Biochemist: The target is a CinA C-terminal domain-containing protein: MSLSADSELQQLAEALGQQLLAARERLVTAESCTGGWIAKAVTDVAGSSHWFDCGMAAYSYEAKQALLGVRPQTLEVHGAVSRDTVIEMVSGALVNSGASIAVAVTGIAGPGGGSDDKPVGTVWIGWKRRGGYATAQLFHFNGDRDAVRRQTVAAALRGLSALL

The starting minibinder is: MTKREARILYYTTLLKKFQKRIKRLEAIGDAESKVEIAEIKDLMERLLATLPPDERKEVEEELKK

This is the structural model for those sequences.
Amino acid sequence: MSLSADSELQQLAEALGQQLLAARERLVTAESCTGGWIAKAVTDVAGSSHWFDCGMAAYSYEAKQALLGVRPQTLEVHGAVSRDTVIEMVSGALVNSGASIAVAVTGIAGPGGGSDDKPVGTVWIGWKRRGGYATAQLFHFNGDRDAVRRQTVAAALRGLSALL
Amino acid sequence: MTKREARILYYTTLLKKFQKRIKRLEAIGDAESKVEIAEIKDLMERLLATLPPDERKEVEEELKK
């Protein structure tokens, strides 16, 4: 018996895949706190090679800079979990791929790493279509590390669907 | 190969790919292609900005070849 939360991600990914295929869009993901889970969820869908381009799991500052072109100044001034960082992540992923639509996530899944300003569960998600503006949204998810990451995946997929 | 040499090779290879993509888009020349060129150039600058100045200079010299 699959958990209802796993069923939710499967349904979101299947629906997204149908929308991407119909719109002739190709997806790239740029993931920090989720570690590749968005890419896993979408590639669980049979036929995803027709609409999924690649996933970039950019966990370190160095990887964010080298793969996604996140500015050192952005990381120094705003930190990895910030609006500015996720906008640079999503914009970089879109250009550094064959994709036409992108999602990026960075956050504090816990149990450690939180602060008064950015408690555990703080996640920034960014979305961008080629030729459009990047948008970003701040989330405060509840639960343990797994729950924060799972909710991030769901929100990322919902945000992509909303653009299509 | 040293880490420095690998980094120079990585950035040069990647940025040359972007240069070729820009040339193809310039040949198309429509408004959509011009927007895409601007986005590619922004990423290229951001990538160069992640390098120490001496490595950036070396990459920039390689891009001229």
């Amino acid at each position: 018996m699959s958990l209802s939360a796993d069923s939710e991600l499967q349904q979101l990914a299947e629906a997204l895949g149908q929308q991407l295929l119909a719109a002739r869009e190709r997806l790239v993901t740029a993931e920090s706190c989720t570690g590749g889970w968005i890419a896993k969820a979408v590639t669980d869908v049979a036929g995803s090679s027709h609409w999924f381009d690649c996933g970039m799991a950019a966990y370190s500052y160095e990887a964010k800079q080298a793969l996604l072109g996140v500015r050192p100044q952005t990381l120094e001034v705003h930190g990895a979990v910030s609006r500015d960082t996720v906008i640079e992540m999503v914009s970089g992923a879109l250009v550094n791929s064959g994709a036409s639509i992108a999602v990026a996530v960075t956050g504090i899944a816990g149990p450690g790493g939180g602060s008064d300003d950015k408690p555990v569960g703080t996640v920034w998600i960014g979305w961008k279509r080629r030729g459009g503006y990047a948008t970003a949204q701040l989330f405060h998810f509840n639960g343990d590390r797994d729950a924060v990451r799972r909710q991030t995946v769901a929100a990322a997929l919902r945000g992509l669907s909303a653009l299509l | 190969m040293t880490k420095r040499e690998a980094r120079i090779l990585y950035y040069t290879t990647l940025l040359k790919k972007f240069q070729k993509r820009i040339k193809r888009l310039e040949a198309i020349g429509d408004a959509e292609s011009k927007v895409e060129i601007a986005e590619i150039k922004d990423l290229m600058e951001r990538l160069l900005a992640t390098l120490p100045p001496d490595e950036r200079k070396e990459v920039e010299e390689e891009l001229k070849k």

How does it sit?

Structural biologist: Every structure and binding change here is computed, not measured at the bench. Two binder helices meet the target. Binder Phe18, Ile40 and Leu43 surround target Val95, while binder Tyr10, Arg46, Leu47 and Thr50 line the target's Gln65 to Pro72 stretch.

Biochemist: For the first round, how would you categorise Arg21→Leu, Val35→Phe and Ile40→Arg: affinity-enhancing, reducing or neutral?

Structural biologist: Strongly affinity-reducing, by prediction. Arg21 hydrogen-bonds to target Val95's backbone, Ile40 rests against that valine, and Val35 grazes target Gly131. Losing the bond and putting charge beside a hydrophobic residue may both hurt, but the variant has no reliable pose.

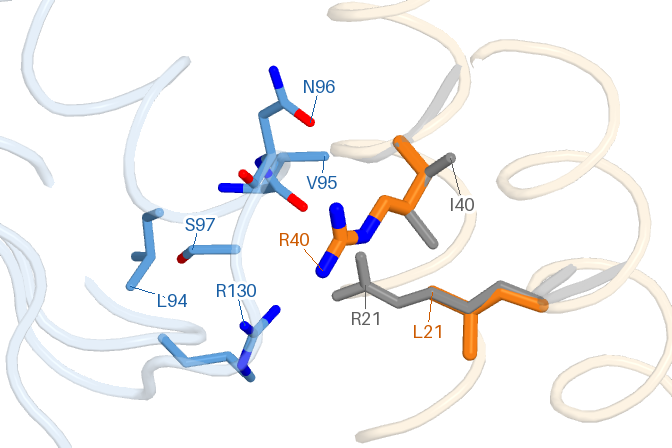
Ile40→Arg and Arg21→Leu overlaid on the earlier pose near target Val95 and Arg130, with old side chains gray, new ones orange and target residues blue. Each close-up shows one of several predicted models, with close polar atoms joined by dashes; the text follows the consensus of the predictions, so the two can differ.

Biochemist: Is Arg21→Lys with Asp30→Gly and Leu43→Val deleterious to binding?

Structural biologist: No, it is predicted to be advantageous, and becomes the working design. Lys21 keeps the backbone bond to target Val95, adds one to Ser97, and avoids arginine's like-charge approach to target Arg130. The smaller Val43 retains target Gly92 and Val95 but leaves Asn96, and loop position 30 makes no lasting contact. Binder Arg46 also gains bonds to target Ser91 and Glu88's backbone. No mutation can be credited alone.

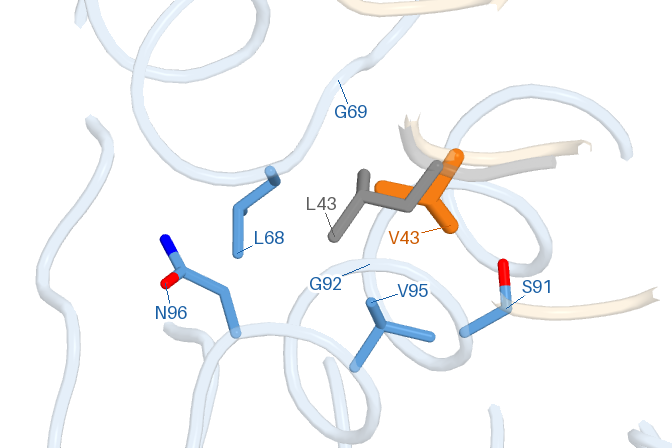
Leu43→Val beside target Gly92, Val95 and Asn96.

Biochemist: Might Tyr11→Met, Glu45→Trp and Arg46→Gln make it bind more poorly?

Structural biologist: Yes, much poorer binding is expected. Tyr11 and Glu45 are peripheral, but Arg46 bonds to target Ser91 and the backbones of Leu68, Gly69 and Glu88. Shorter, neutral glutamine probably cannot span that network.

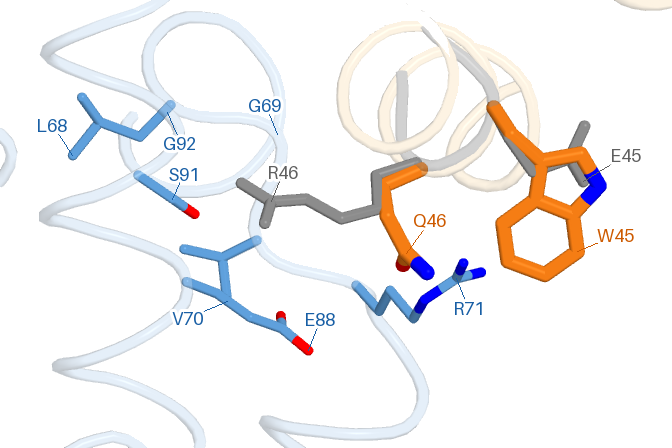
Arg46→Gln and Glu45→Trp on the earlier pose, near target Gly69, Arg71 and Glu88.

Biochemist: How would you classify Ile40→Thr, Val43→Ala and Ala49→Gly?

Structural biologist: As sharply reducing predicted affinity. Ile40 and Val43 both cover target Val95, so shrinking them together may strip away hydrophobic contact. Ala49 hardly reaches the target, though glycine could loosen its helix.

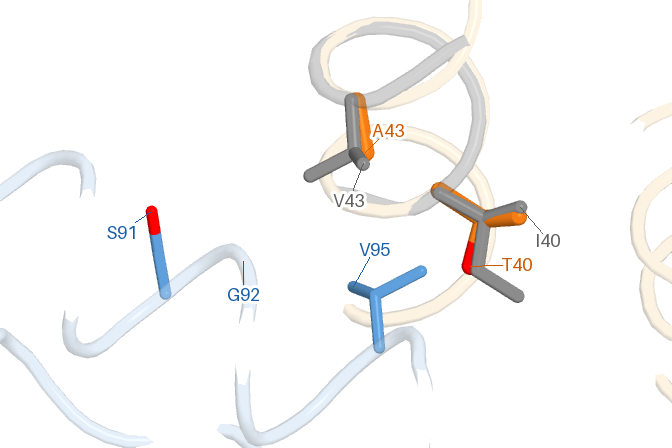
Val43→Ala and Ile40→Thr on the earlier pose, near target Gly92 and Val95.

Biochemist: Are Tyr10→Phe, Lys21→Arg and Glu39→Lys deleterious?

Structural biologist: Yes, severely, in the prediction. Phenylalanine lacks the hydroxyl that bonds to target Ala66's backbone, and Lys39 would repel target Lys128, Glu39's salt-bridge partner. Arg21 is accommodated in the starting design, so seems less suspect.

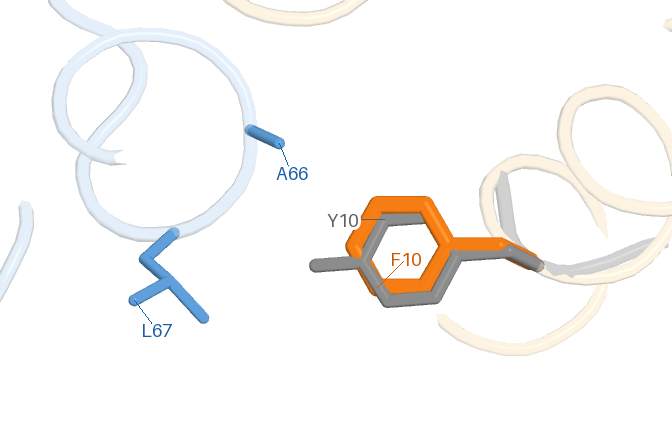
Tyr10→Phe on the earlier pose, near target Ala66 and Leu67.

Biochemist: Should we expect weaker binding from Tyr10→Phe, Glu39→Tyr and Arg46→Asn?

Structural biologist: Yes, far weaker binding is predicted. Three polar anchors are probably compromised together: the bond to target Ala66, the salt bridge to target Lys128 and the arginine's network.

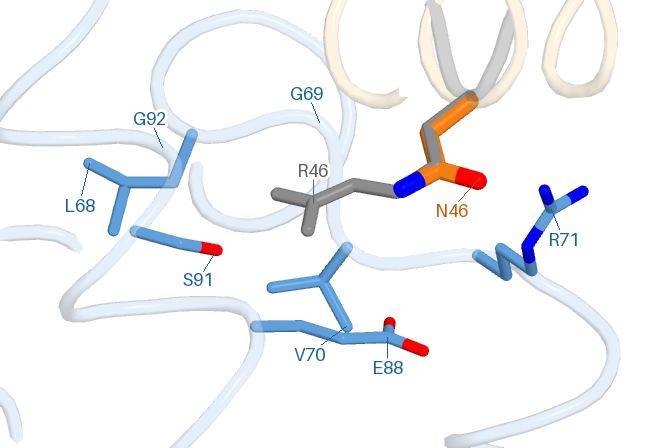
Arg46→Asn on the earlier pose, near target Leu68, Gly69 and Glu88.

Biochemist: Which category fits Phe18→Leu, Ala31→Asp and Leu47→Lys?

Structural biologist: Affinity-reducing, by a wide computed margin. Phe18 lies against target Val95 and Asn96, and Leu47 against target Ala66 and Gly69. Shrinking one and charging the other plausibly spoils both patches. Ala31 has no stable contact.

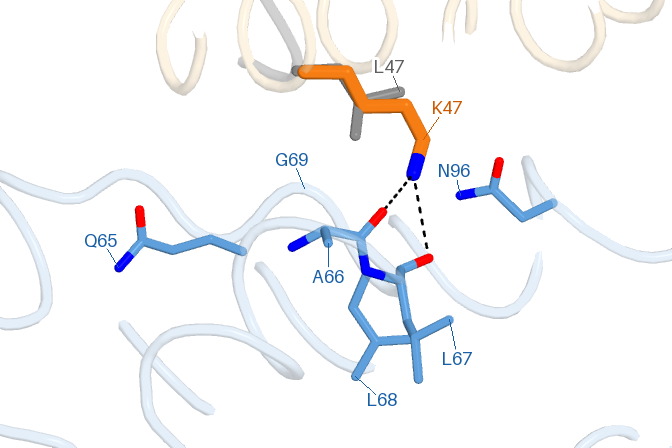
Leu47→Lys beside target Ala66 and Gly69.

Biochemist: Do Phe18→Glu, Lys21→Arg and Arg46→His harm binding?

Structural biologist: Yes, the predicted harm is large. Glutamate puts charge where an aromatic ring covers target Val95, and histidine likely lacks the reach for Arg46's hydrogen bonds.

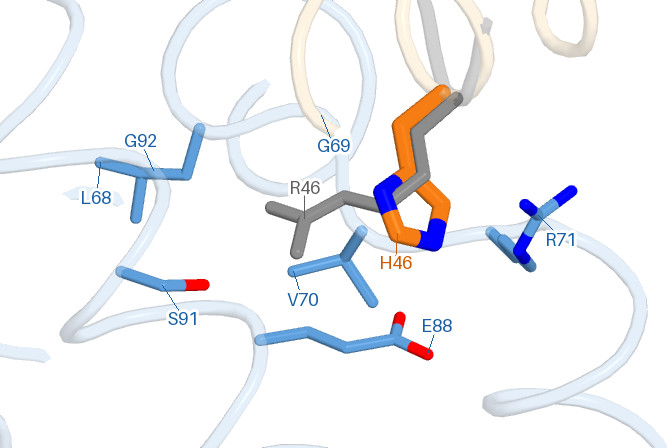
Arg46→His on the earlier pose, near target Gly69, Glu88 and Ser91.

Biochemist: Might the Tyr10→Phe, Tyr11→Arg and Ile40→Tyr variant bind less well?

Structural biologist: Yes, it is expected to bind far less well. The hydroxyl serving target Ala66 goes again, and bulky Tyr40 may crowd target Val95. Tyr11 only brushes Ala66, so contacts say little about its role.

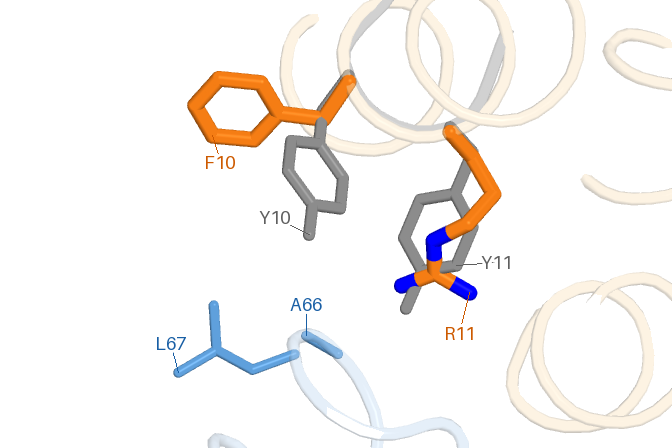
Tyr10→Phe and Tyr11→Arg on the earlier pose, near target Ala66 and Leu67.

Biochemist: Enhancing, reducing or neutral: Tyr10→Ala, Val43→Tyr and Arg46→Tyr?

Structural biologist: Greatly reducing, as modelled. Alanine cannot make Tyr10's bond, Tyr43 may be too large against target Gly92 and Val95, and Tyr46 lacks arginine's multiple hydrogen-bond donors.

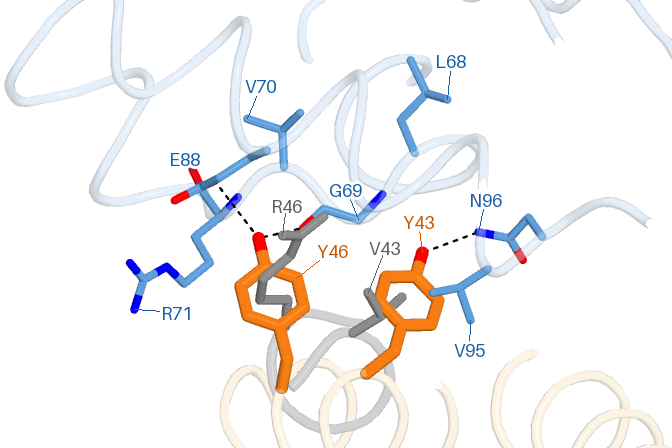
Arg46→Tyr and Val43→Tyr beside target Gly69, Glu88 and Val95.

Biochemist: Is combining Lys21→Met, Glu39→Arg and Arg46→Gly deleterious?

Structural biologist: Yes, predicted binding falls steeply. Methionine cannot donate lysine's bonds to target Val95 and Ser97, Arg39 would face positive target Lys128, and glycine deletes Arg46's side chain. Any of these could contribute.

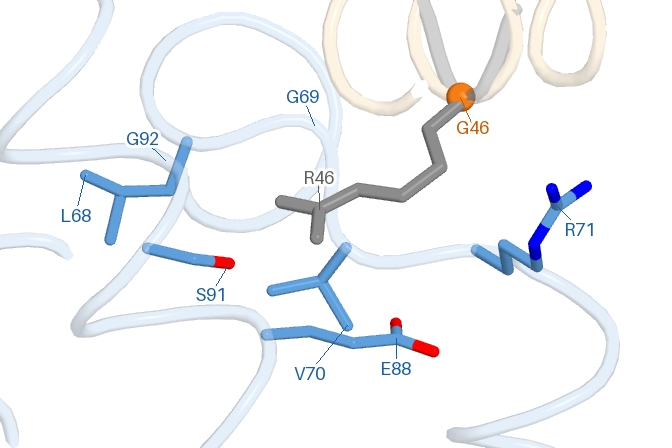
Arg46→Gly on the earlier pose, near target Leu68, Gly69 and Glu88.

Biochemist: Would Leu14→Ile, Leu47→Ala and Ala49→Gln weaken binding?

Structural biologist: Yes, much weaker binding is expected. Alanine probably gives up Leu47's packing against target Ala66 and Gly69. Leu14 and Ala49 make only glancing contacts, though branched isoleucine might disturb the binder's own packing.

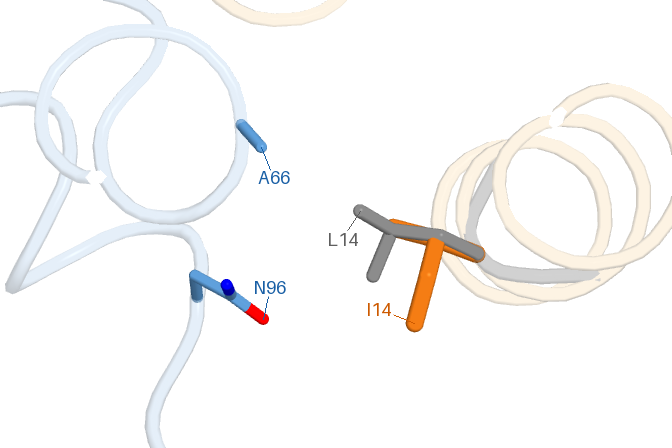
Leu14→Ile on the earlier pose, near target Ala66 and Asn96.

Biochemist: Where do Leu14→Phe, Val35→Leu and Glu39→Gly fall?

Structural biologist: They are predicted to be heavily affinity-reducing. Glycine removes the salt bridge to target Lys128 and may destabilise the helix. Larger residues at 14, near target Ala66 and Asn96, and 35, against target Gly131, might also fit badly.

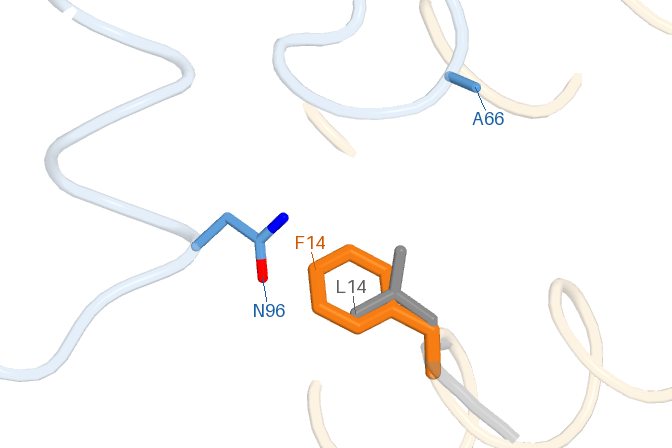
Leu14→Phe on the earlier pose, near target Ala66 and Asn96.

Biochemist: Is Arg46→Ser with Ala49→Tyr detrimental?

Structural biologist: Yes, markedly, by prediction. Serine is probably too short to bridge target Gly69 and Glu88, though tyrosine near target Arg71 and Pro72 could share the blame. Like every variant since round two, this one cannot be placed reliably, so these explanations are inferences, and the working design stands.

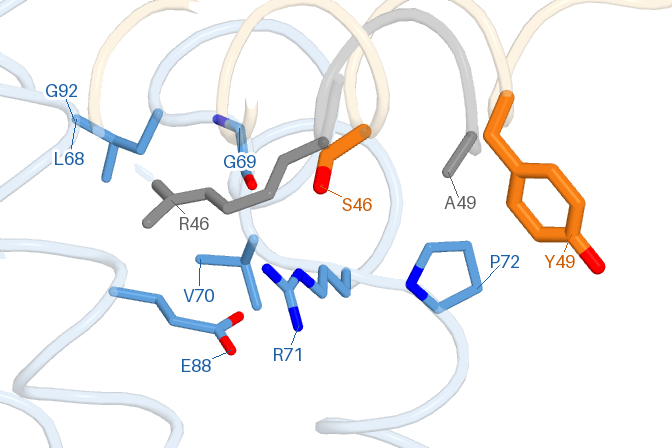
Arg46→Ser and Ala49→Tyr beside target Arg71, Pro72 and Glu88.

Biochemist: Might Val43→Ala, Leu47→Phe and Thr50→Asn give poorer binding?

Structural biologist: No, better binding is predicted, and all three carry forward. Phe47 spreads over target Leu67, Leu68 and Gly69, where leucine meets Ala66 and Gly69. Asn50 keeps threonine's packing against target Gln65 and Pro72, adding hydrogen bonds to Gln65's side chain and the backbones of Gln65 and Val70. These gains apparently outweigh Ala43 losing target Gly92 and Arg46 losing target Leu68 and Gly69.

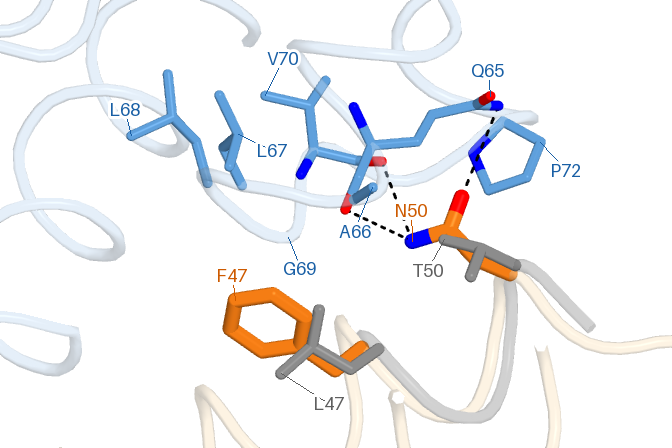
Thr50→Asn and Leu47→Phe beside target Gln65, Leu67, Gly69 and Val70.

Biochemist: How would you categorise Ala43→Val with Ala49→Asp?

Structural biologist: Affinity-enhancing, by prediction, so both join the working design. Val43 regains target Gly92, and Asp49 forms a salt bridge with target Arg71, which alanine only skims. Arg46 recovers its bonds to target Leu68 and Gly69, although Asn50 loses its bond to target Val70, and Val35 its packing with target Gly131. Either mutation could drive the gain.

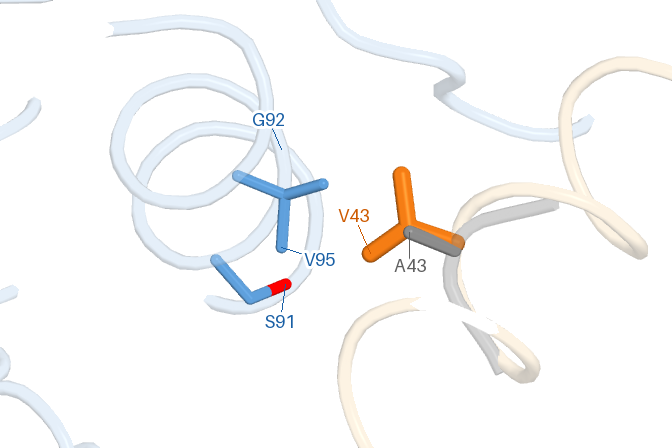
Ala43→Val beside target Ser91, Gly92 and Val95.

Biochemist: Which design is best overall?

Structural biologist: This one, with a confidently modelled interface and far better predicted binding than the start: MTKREARILYYTTLLKKFQKKIKRLEAIGGAESKVEIAEIKDVMERFLDNLPPDERKEVEEELKK

It carries Arg21→Lys, Asp30→Gly, Leu43→Val, Leu47→Phe, Ala49→Asp and Thr50→Asn.

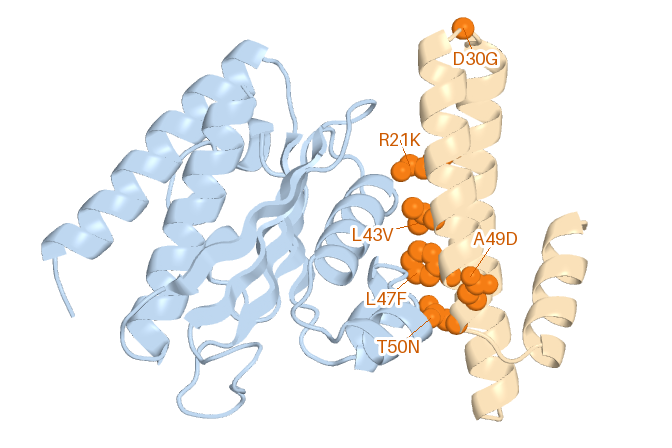
The final complex, target pale blue and binder pale orange, with side chains that differ from the start as orange spheres.

Biochemist: What does this target want from a binder?

Structural biologist: The predictions favour hydrophobic cover for target Val95 from Phe18, Ile40 and a compact Val43, plus aromatic Phe47 over target Ala66 to Gly69. They favour hydrogen-bond donors reaching the target's backbone, namely Tyr10, Lys21, Arg46 and Asn50, and acids at 39 and 49 facing target Lys128 and Arg71.

Since the mutations come in groups, individual roles remain inferred. Still, the predictions argue against replacing Arg46, removing Tyr10's hydroxyl or Glu39's negative charge, charging the hydrophobic positions, putting tyrosine at 40 or 43, or shrinking those two together.